# Substitutions in a nanobody directed at a TetR family regulator

The target was a TetR family transcriptional regulator C-terminal domain-containing protein from Streptomyces.

Target sequence: GTDVTMLAAEGLSATERLRAHFAAQASRTSTTGVEYGCLLMTMASEGPTVGDEVGDVVRRSLAAWVGVLAPVIEEGQRSGEITSQEPASDLAAFLIDAFEGAGLRGKATRDEDAAMRSLGLALNAIKA

Starting nanobody (numbered sequentially, not by an antibody scheme): QVQLQESGGGLVQSGGSLRLSCAASRNILLILRFGWYRQAPGNQRELVASIGVSGGTNYVDSVKGRFTISRDIAENTVYLQMNSLNPEDTAVYYCKGVRFEGGSDIDYWGKGTQVTVSS

Predicted starting complex, target first:
Amino acid sequence: GTDVTMLAAEGLSATERLRAHFAAQASRTSTTGVEYGCLLMTMASEGPTVGDEVGDVVRRSLAAWVGVLAPVIEEGQRSGEITSQEPASDLAAFLIDAFEGAGLRGKATRDEDAAMRSLGLALNAIKA
Amino acid sequence: QVQLQESGGGLVQSGGSLRLSCAASRNILLILRFGWYRQAPGNQRELVASIGVSGGTNYVDSVKGRFTISRDIAENTVYLQMNSLNPEDTAVYYCKGVRFEGGSDIDYWGKGTQVTVSS
């Protein structure tokens, strides 16, 4: 299931919880090396060519992910840690895009750090 | 700041085993990658093994099949299991954590733990 444990982690700031959450997503690679996060984005890119049931699952899964991230981002906005005034749901989607897009690029270029590097840059952009 | 503390080094006879531990002062999921490095007198510090945030591992050829890097997220600890040790493995072993922070990486190093393998 969703690793929401890090989003509620005690003793971490909002942006630290976001970083740890995405790190946990990256760590869910199976022992066989299969990357499940890439599967969701692959299915998303195939949207017009997959059946309606698959497309609905993808849409709901992405919406749910945004939904669990947005409250943490709102917390950071209220505390001043996140200075961006954009809607928290848009910022959540931006973080997902940076993580998943760079994850895909990293697979193609054999750069296993790409997803977390781009996530880190995105987090810095919304903090400052 | 992340503080890293190694333990588990010592003296062991050739063919023996040791398990090194690297305890982190903060949640290890905040760190992009952990690695074990070693430095024998007169040599440069060299990477031995690494483990990324996704759990992927990498080893130098001289230790493949003998050493295993692992982590325990709940314990905030990274391990190096060293089997079939030989005198050429004698070195100070260092734990390194890497965190990406904007345009550059931030490296965190432990103080090292001595491993001595006698013939």

All structures and outcomes were computed predictions, with no experimental measurement.

## 1. Asn27His and Leu30Asp

Asn27His with Leu30Asp appeared neutral for predicted binding. The pair put an imidazole and a carboxylate into CDR1, but neither this mutant nor the starting nanobody could be placed reliably on the target. The starting sequence remained the template, the best design so far and the parent of the next mutant.

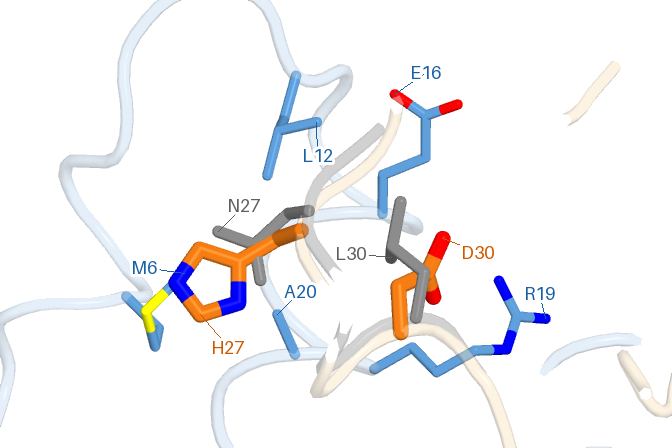
Leu30Asp and Asn27His (old side chains gray, new orange) with target Met6, Leu12, Glu16, Arg19 and Ala20 (blue). Here and below, any dashes link polar atoms that lie close in one sampled model; the text goes by what most predictions agree on, which may be fewer bonds.

## 2. Arg33Glu and Ser54Arg

When Arg33Glu and Ser54Arg were present, the modelled hold on the target loosened. One reversed a CDR1 charge and the other added a long cation to CDR2. The binding mode remained uncertain, so no contact explained the decline.

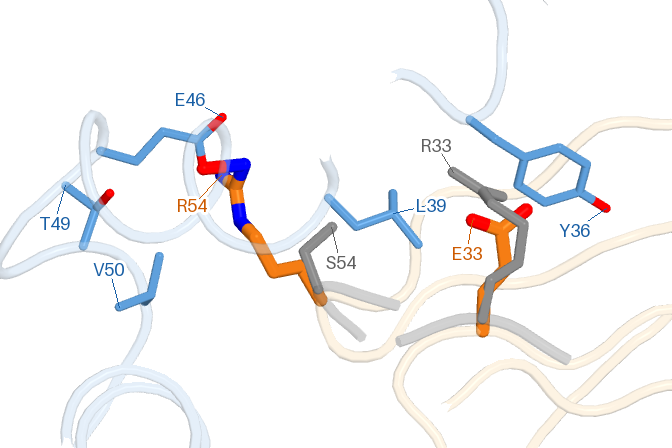
Ser54Arg and Arg33Glu with target Tyr36, Leu39 and Glu46, the template overlaid on the mutant's pose.

## 3. Asn27Asp and Phe100Arg

If Asn27Asp and Phe100Arg were introduced, binding was predicted to be poorer. CDR1 gained an acid and CDR3 exchanged an aromatic ring for a cation, without a dependable complex to interpret.

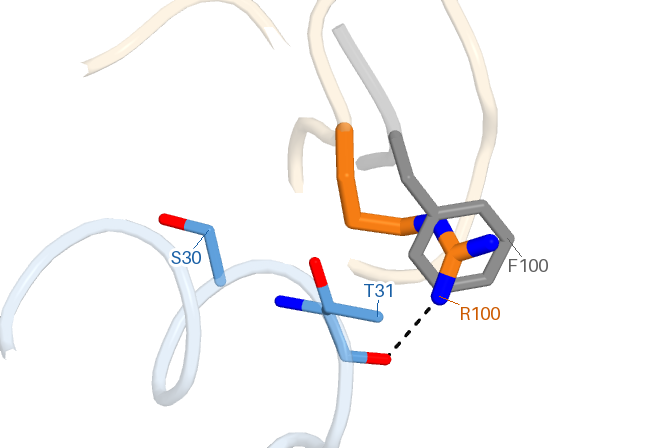
Phe100Arg with target Ser30 and Thr31, the template overlaid on the mutant's pose.

## 4. Ser54Arg and Gly56Ser

With Ser54Arg and Gly56Ser, computed binding weakened. Both enlarged CDR2 residues, and losing glycine may have restricted the loop, but the contacts were undefined.

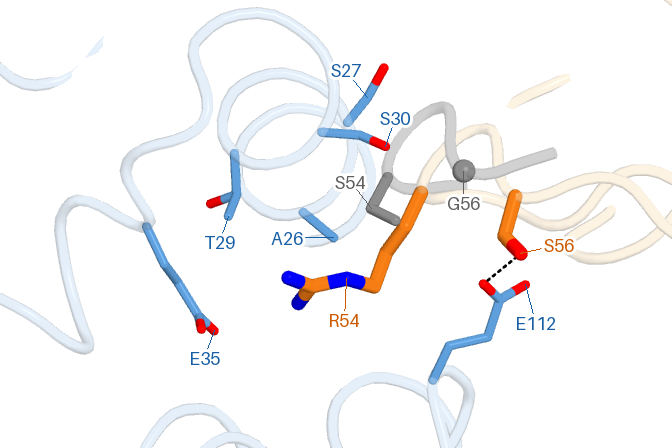
Ser54Arg and Gly56Ser with target Ala26, Thr29, Ser30 and Glu112.

## 5. Leu29Val and Ser54Asp

With Leu29Val and Ser54Asp, the nanobody was expected to bind less tightly. A hydrophobic CDR1 side chain was shortened and CDR2 gained a negative charge. Neither could be tied to a specific interaction.

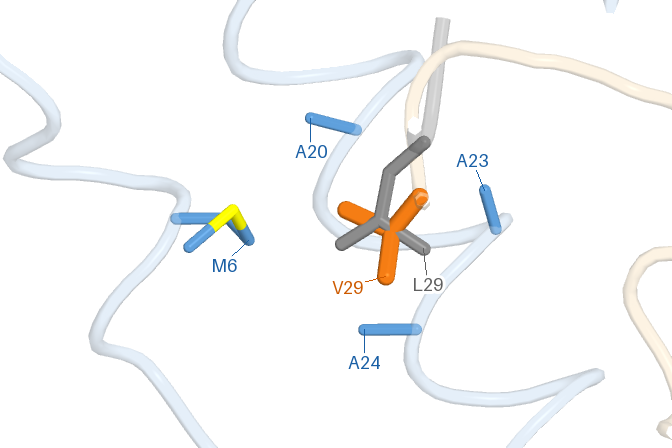
Leu29Val with target Met6, Ala20, Ala23 and Ala24.

## 6. Leu29Ile and Asp105Leu

Grafting Leu29Ile and Asp105Leu onto the template loosened its predicted grip. The pair moved a side-chain branch in CDR1 and removed a CDR3 carboxylate. Placement was again too uncertain to suggest a cause.

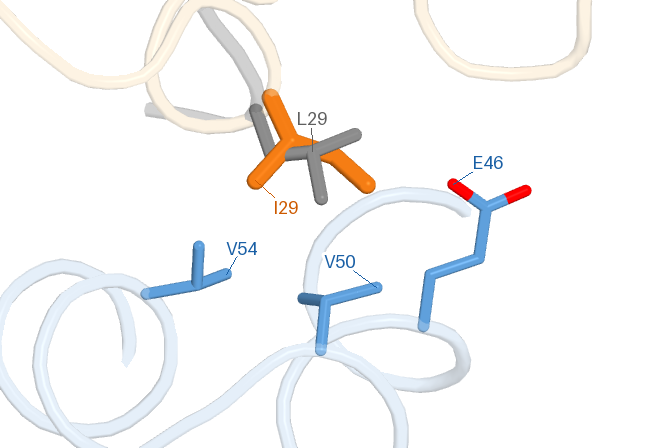
Leu29Ile with target Glu46, Val50 and Val54, the template overlaid on the mutant's pose.

## 7. Arg33Ser and Phe100Trp

Arg33Ser with Phe100Trp appeared to hurt predicted binding. CDR1 lost a positive charge and CDR3 acquired a larger ring, and no reliable interface emerged.

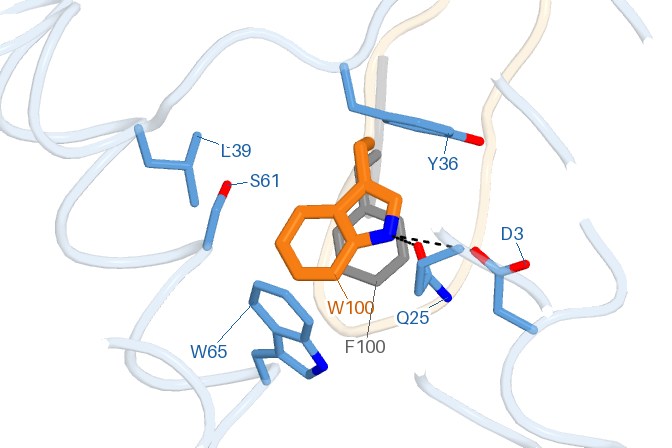
Phe100Trp with target Tyr36, Leu39 and Trp65, the template overlaid on the mutant's pose.

## 8. Leu29Arg and Ser54Met

When Leu29Arg and Ser54Met were present, the computed hold slackened. A hydrophobic CDR1 residue became charged and a polar CDR2 residue became hydrophobic, with no trustworthy contacts to account for the result.

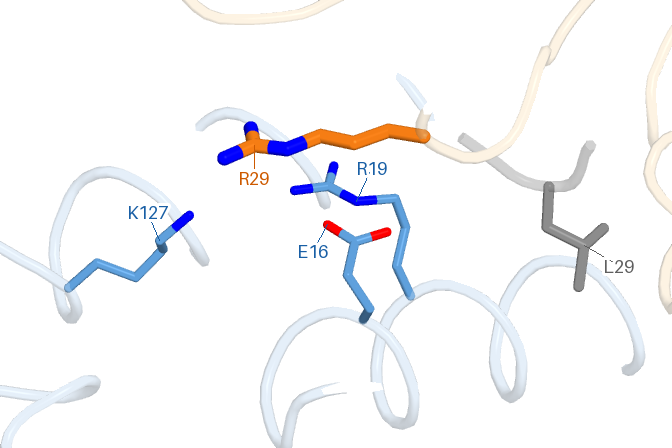
Leu29Arg with target Glu16, Arg19 and Lys127, the template overlaid on the mutant's pose.

## 9. Ile31Leu and Glu101Asp

Once Ile31Leu and Glu101Asp were made, binding was predicted to be better. The nanobody now adopted a defined pose, in which Asp101 of CDR3 formed a salt bridge with target Arg19. The shorter acid may have presented its charge more suitably to this helical arginine. Leu31 in CDR1 made no persistent target contact but could have influenced loop shape, so neither substitution could be credited alone. Both were carried forward in the new template.

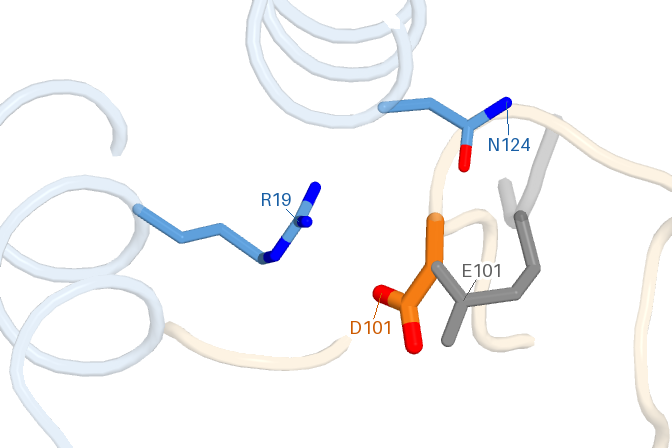
Glu101Asp with target Arg19 and Asn124.

## 10. Gly55Ala and Phe100Trp

With Gly55Ala and Phe100Trp, modelled binding weakened sharply. In the template, Gly55 of CDR2 grazed target Ser30 and Glu112, while Phe100 of CDR3 lay against target Arg117 and Leu121. The mutant lost its defined pose, possibly because one or both sites could not accommodate extra bulk.

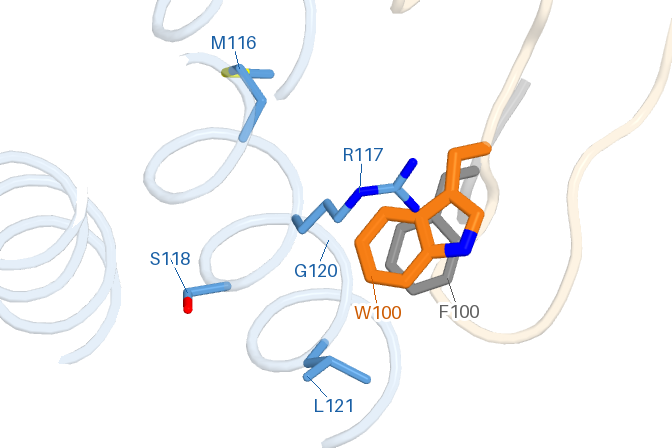
Phe100Trp with target Met116, Arg117, Gly120 and Leu121.

## 11. Leu32Pro and Val53Ile

With Leu32Pro and Val53Ile, the nanobody was expected to bind much more tightly. In CDR1, Leu32 had rested against the charged target residues Asp113 and Arg117, whereas Pro32 met the nonpolar Met116. In CDR2, Val53 had contacted target Ala23 and Met116. The larger Ile53 covered Ala23, Ala26 and Ser27 and made a backbone hydrogen bond to Glu112. The small side chains of that helix plausibly left room for isoleucine, while proline may have stiffened CDR1.

Elsewhere in the binder, Arg26 gained a hydrogen bond to the backbone of target Gly11, Ser54 a backbone hydrogen bond to target Glu112, and Arg99 a contact with target Arg19, although Phe100 left target Leu121. This mutant became the template.

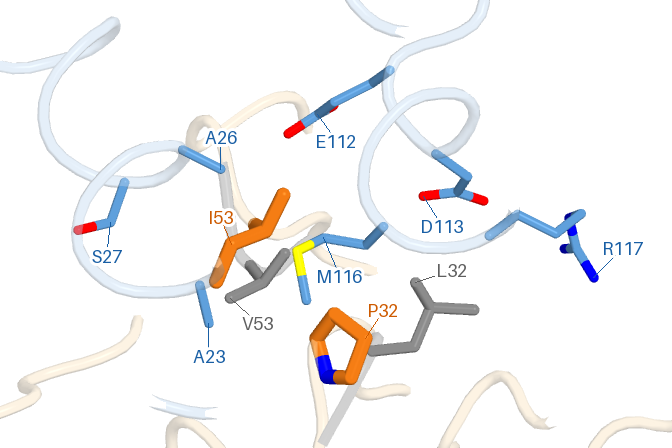
Val53Ile and Leu32Pro with target Ala23, Ala26, Ser27, Glu112 and Met116.

## 12. Gly56Phe and Gly102Gln

Gly56Phe with Gly102Gln appeared to impair predicted binding. Position 56 in CDR2 traded its backbone hydrogen bond to target Glu112 for packing against that residue. In CDR3, Gly102 had skimmed target Gly120 and Leu121, whereas Gln102 leaned on Asn124. Binder Ser54 also lost its backbone bond to target Glu112, and Asp101 its salt bridge to target Arg19. The new packing apparently did not repay these polar losses.

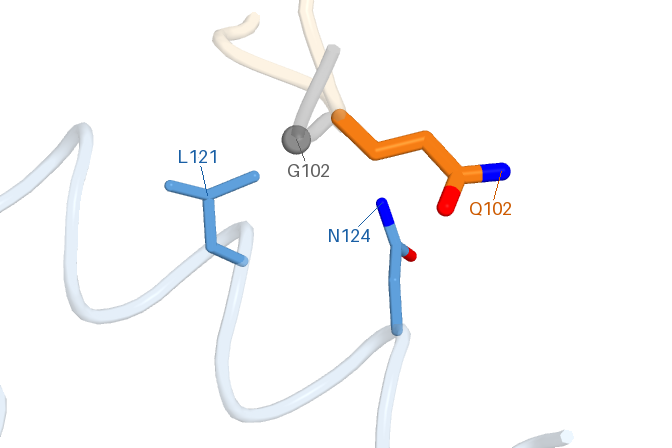
Gly102Gln with target Leu121 and Asn124.

## 13. Arg33His and Asp105Pro

When Arg33His and Asp105Pro were present, the modelled hold loosened greatly. The template had salt bridges from Arg33 in CDR1 to target Asp113 and from Asp105 in CDR3 to target Arg117. Histidine is shorter and mostly neutral, and proline is uncharged and constrains the backbone. Removing both charged partners probably explained why the mutant had no reliable placement, though their contributions were not separated.

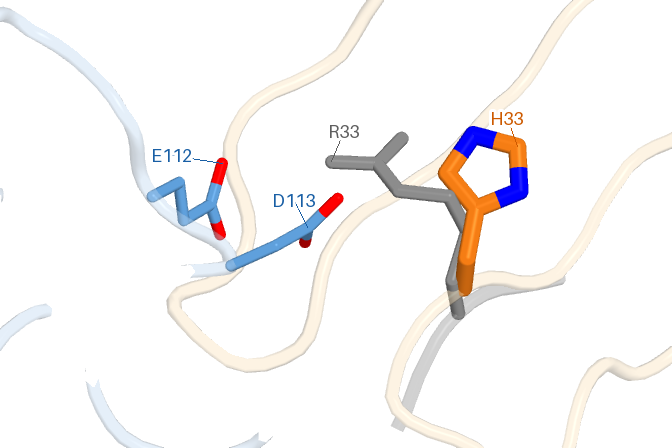
Arg33His with target Glu112 and Asp113, the mutant overlaid on the template's pose.

## 14. Ser54Glu and Arg99Leu

If Ser54Glu and Arg99Leu were introduced, binding was predicted to be stronger. Arg99 in CDR3 had pressed against target Arg19, close to the positive charges of that residue and Lys127. Leu99 kept the packing and presumably relieved the repulsion.

In CDR2, Glu54 gave up serine's hydrogen bond to the backbone of target Ala26, but added packing against Thr29 and a backbone hydrogen bond to Ser30. It retained the packing and backbone bond with target Glu112 while bringing a like charge nearby, so the acid itself was not necessarily helpful. Both substitutions entered the template.

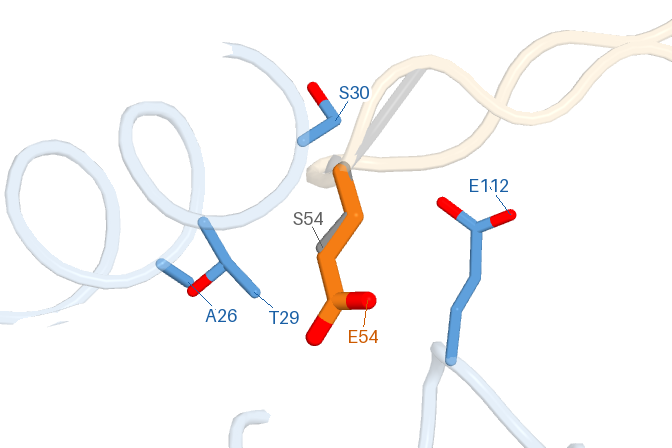
Ser54Glu with target Ala26, Thr29, Ser30 and Glu112.

## 15. Asn58Thr and Val98Thr

With Asn58Thr and Val98Thr, computed binding held roughly steady. Neither position 58 in CDR2 nor position 98 in CDR3 engaged the target consistently, before or after. The template was kept.

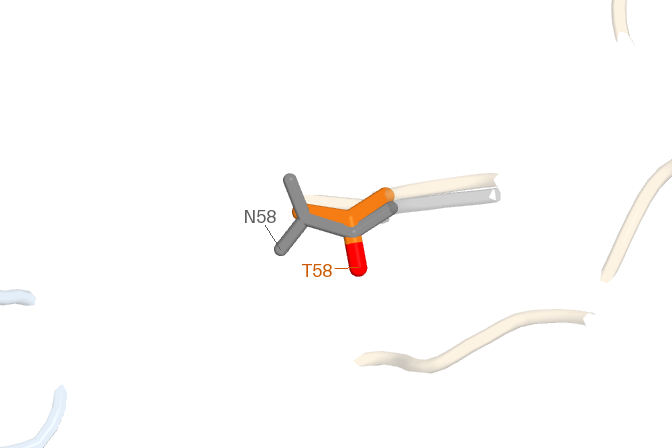
Asn58Thr, with no target residue close enough to draw.

## 16. Val98Thr and Ser104Asp

With Val98Thr and Ser104Asp, the nanobody was expected to bind about as tightly. Both CDR3 positions stayed free of lasting target contacts, so the added hydroxyl and charge apparently found no partner there. Neither was retained.

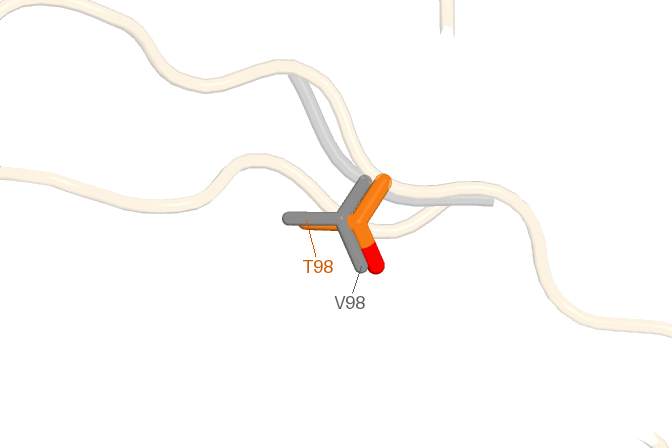
Val98Thr, with no target residue close enough to draw.

## 17. Asn27Pro and Gly102Phe

Grafting Asn27Pro and Gly102Phe onto the template severely loosened its predicted grip. Asn27 in CDR1 had only brushed target Met6, as Gly102 in CDR3 had brushed target Gly120, Leu121 and Asn124, yet the mutant lacked a settled pose. Proline may have distorted CDR1. Alternatively, position 102 needed to stay small, which would also fit the decline of the Gly102Gln-containing mutant.

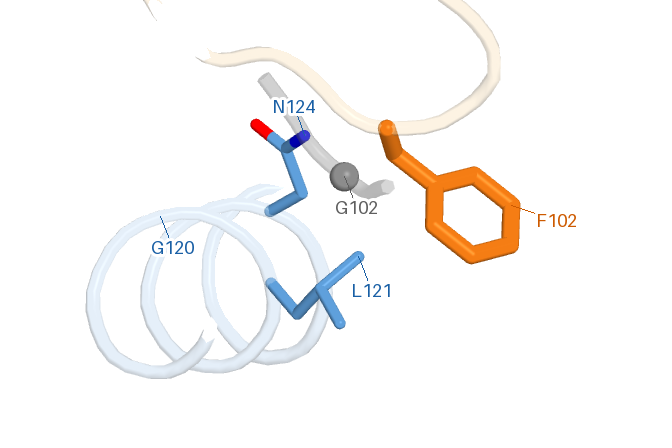
Gly102Phe with target Gly120, Leu121 and Asn124.

## 18. Arg26Leu and Leu29Tyr

Arg26Leu with Leu29Tyr appeared to reduce predicted binding. In CDR1, Arg26 had formed a hydrogen bond to the backbone of target Gly11 and a salt bridge with Glu16, neither of which a leucine side chain can make. Binder Leu29 had covered target Met6, Ala20, Ala23 and Ala24, a nonpolar patch perhaps ill suited to the larger tyrosine. Neither replacement kept a stable contact, and binder Leu30 shifted from target Glu16 to Ala23 and Ala24. The template was unchanged.

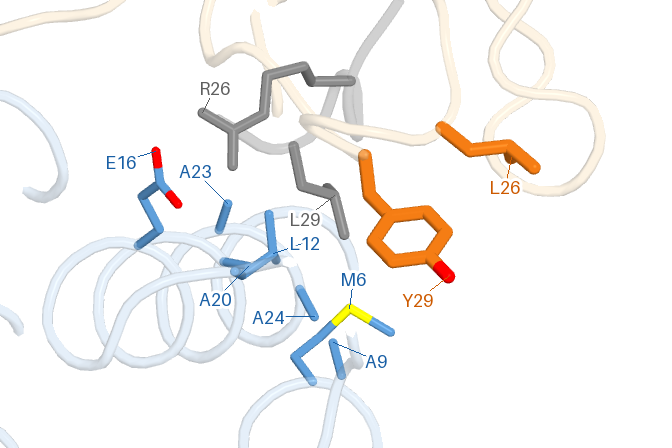
Leu29Tyr and Arg26Leu with target Met6, Glu16, Ala20, Ala23 and Ala24.

## The resulting design and the target's preferences

The best design was mutant 14, which carried Ile31Leu, Leu32Pro, Val53Ile, Ser54Glu, Arg99Leu and Glu101Asp. Its interface was confidently modelled, and it was predicted to bind far better than the starting nanobody.

Final sequence: QVQLQESGGGLVQSGGSLRLSCAASRNILLLPRFGWYRQAPGNQRELVASIGIEGGTNYVDSVKGRFTISRDIAENTVYLQMNSLNPEDTAVYYCKGVLFDGGSDIDYWGKGTQVTVSS

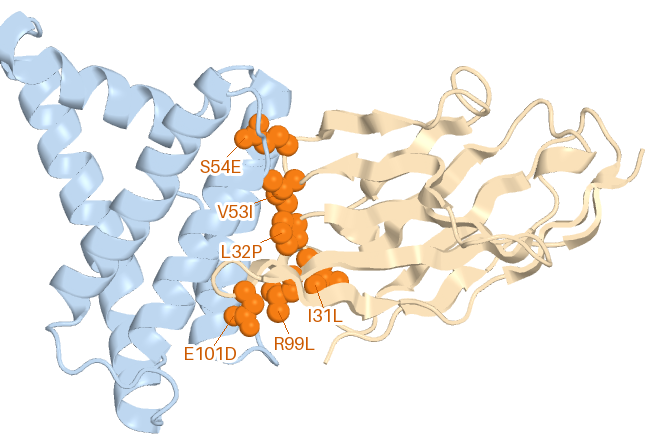
The final complex, with the target pale blue, the nanobody pale orange and the substituted side chains as orange spheres.

The predictions favored complementary charges, with binder Arg26, Arg33, Asp101 and Asp105 facing target Glu16, Asp113, Arg19 and Arg117, respectively. They also favored moderately sized nonpolar binder residues: Leu29 and Ile53 on the alanine-rich helix, Pro32 on target Met116, and Leu99 beside target Arg19. Binder Phe100 supplied an aromatic ring against target Asp113, Met116 and Arg117, and the backbone of binder residues 53 to 56 hydrogen-bonded to target Glu112.

The predictions argued against removing the paired charges, enlarging binder Gly55, Gly56 or Gly102, placing bulkier residues at binder positions 29 or 100, or leaving a cation next to target Arg19. Because every substitution was made as part of a pair, these preferences for individual positions remained inferences.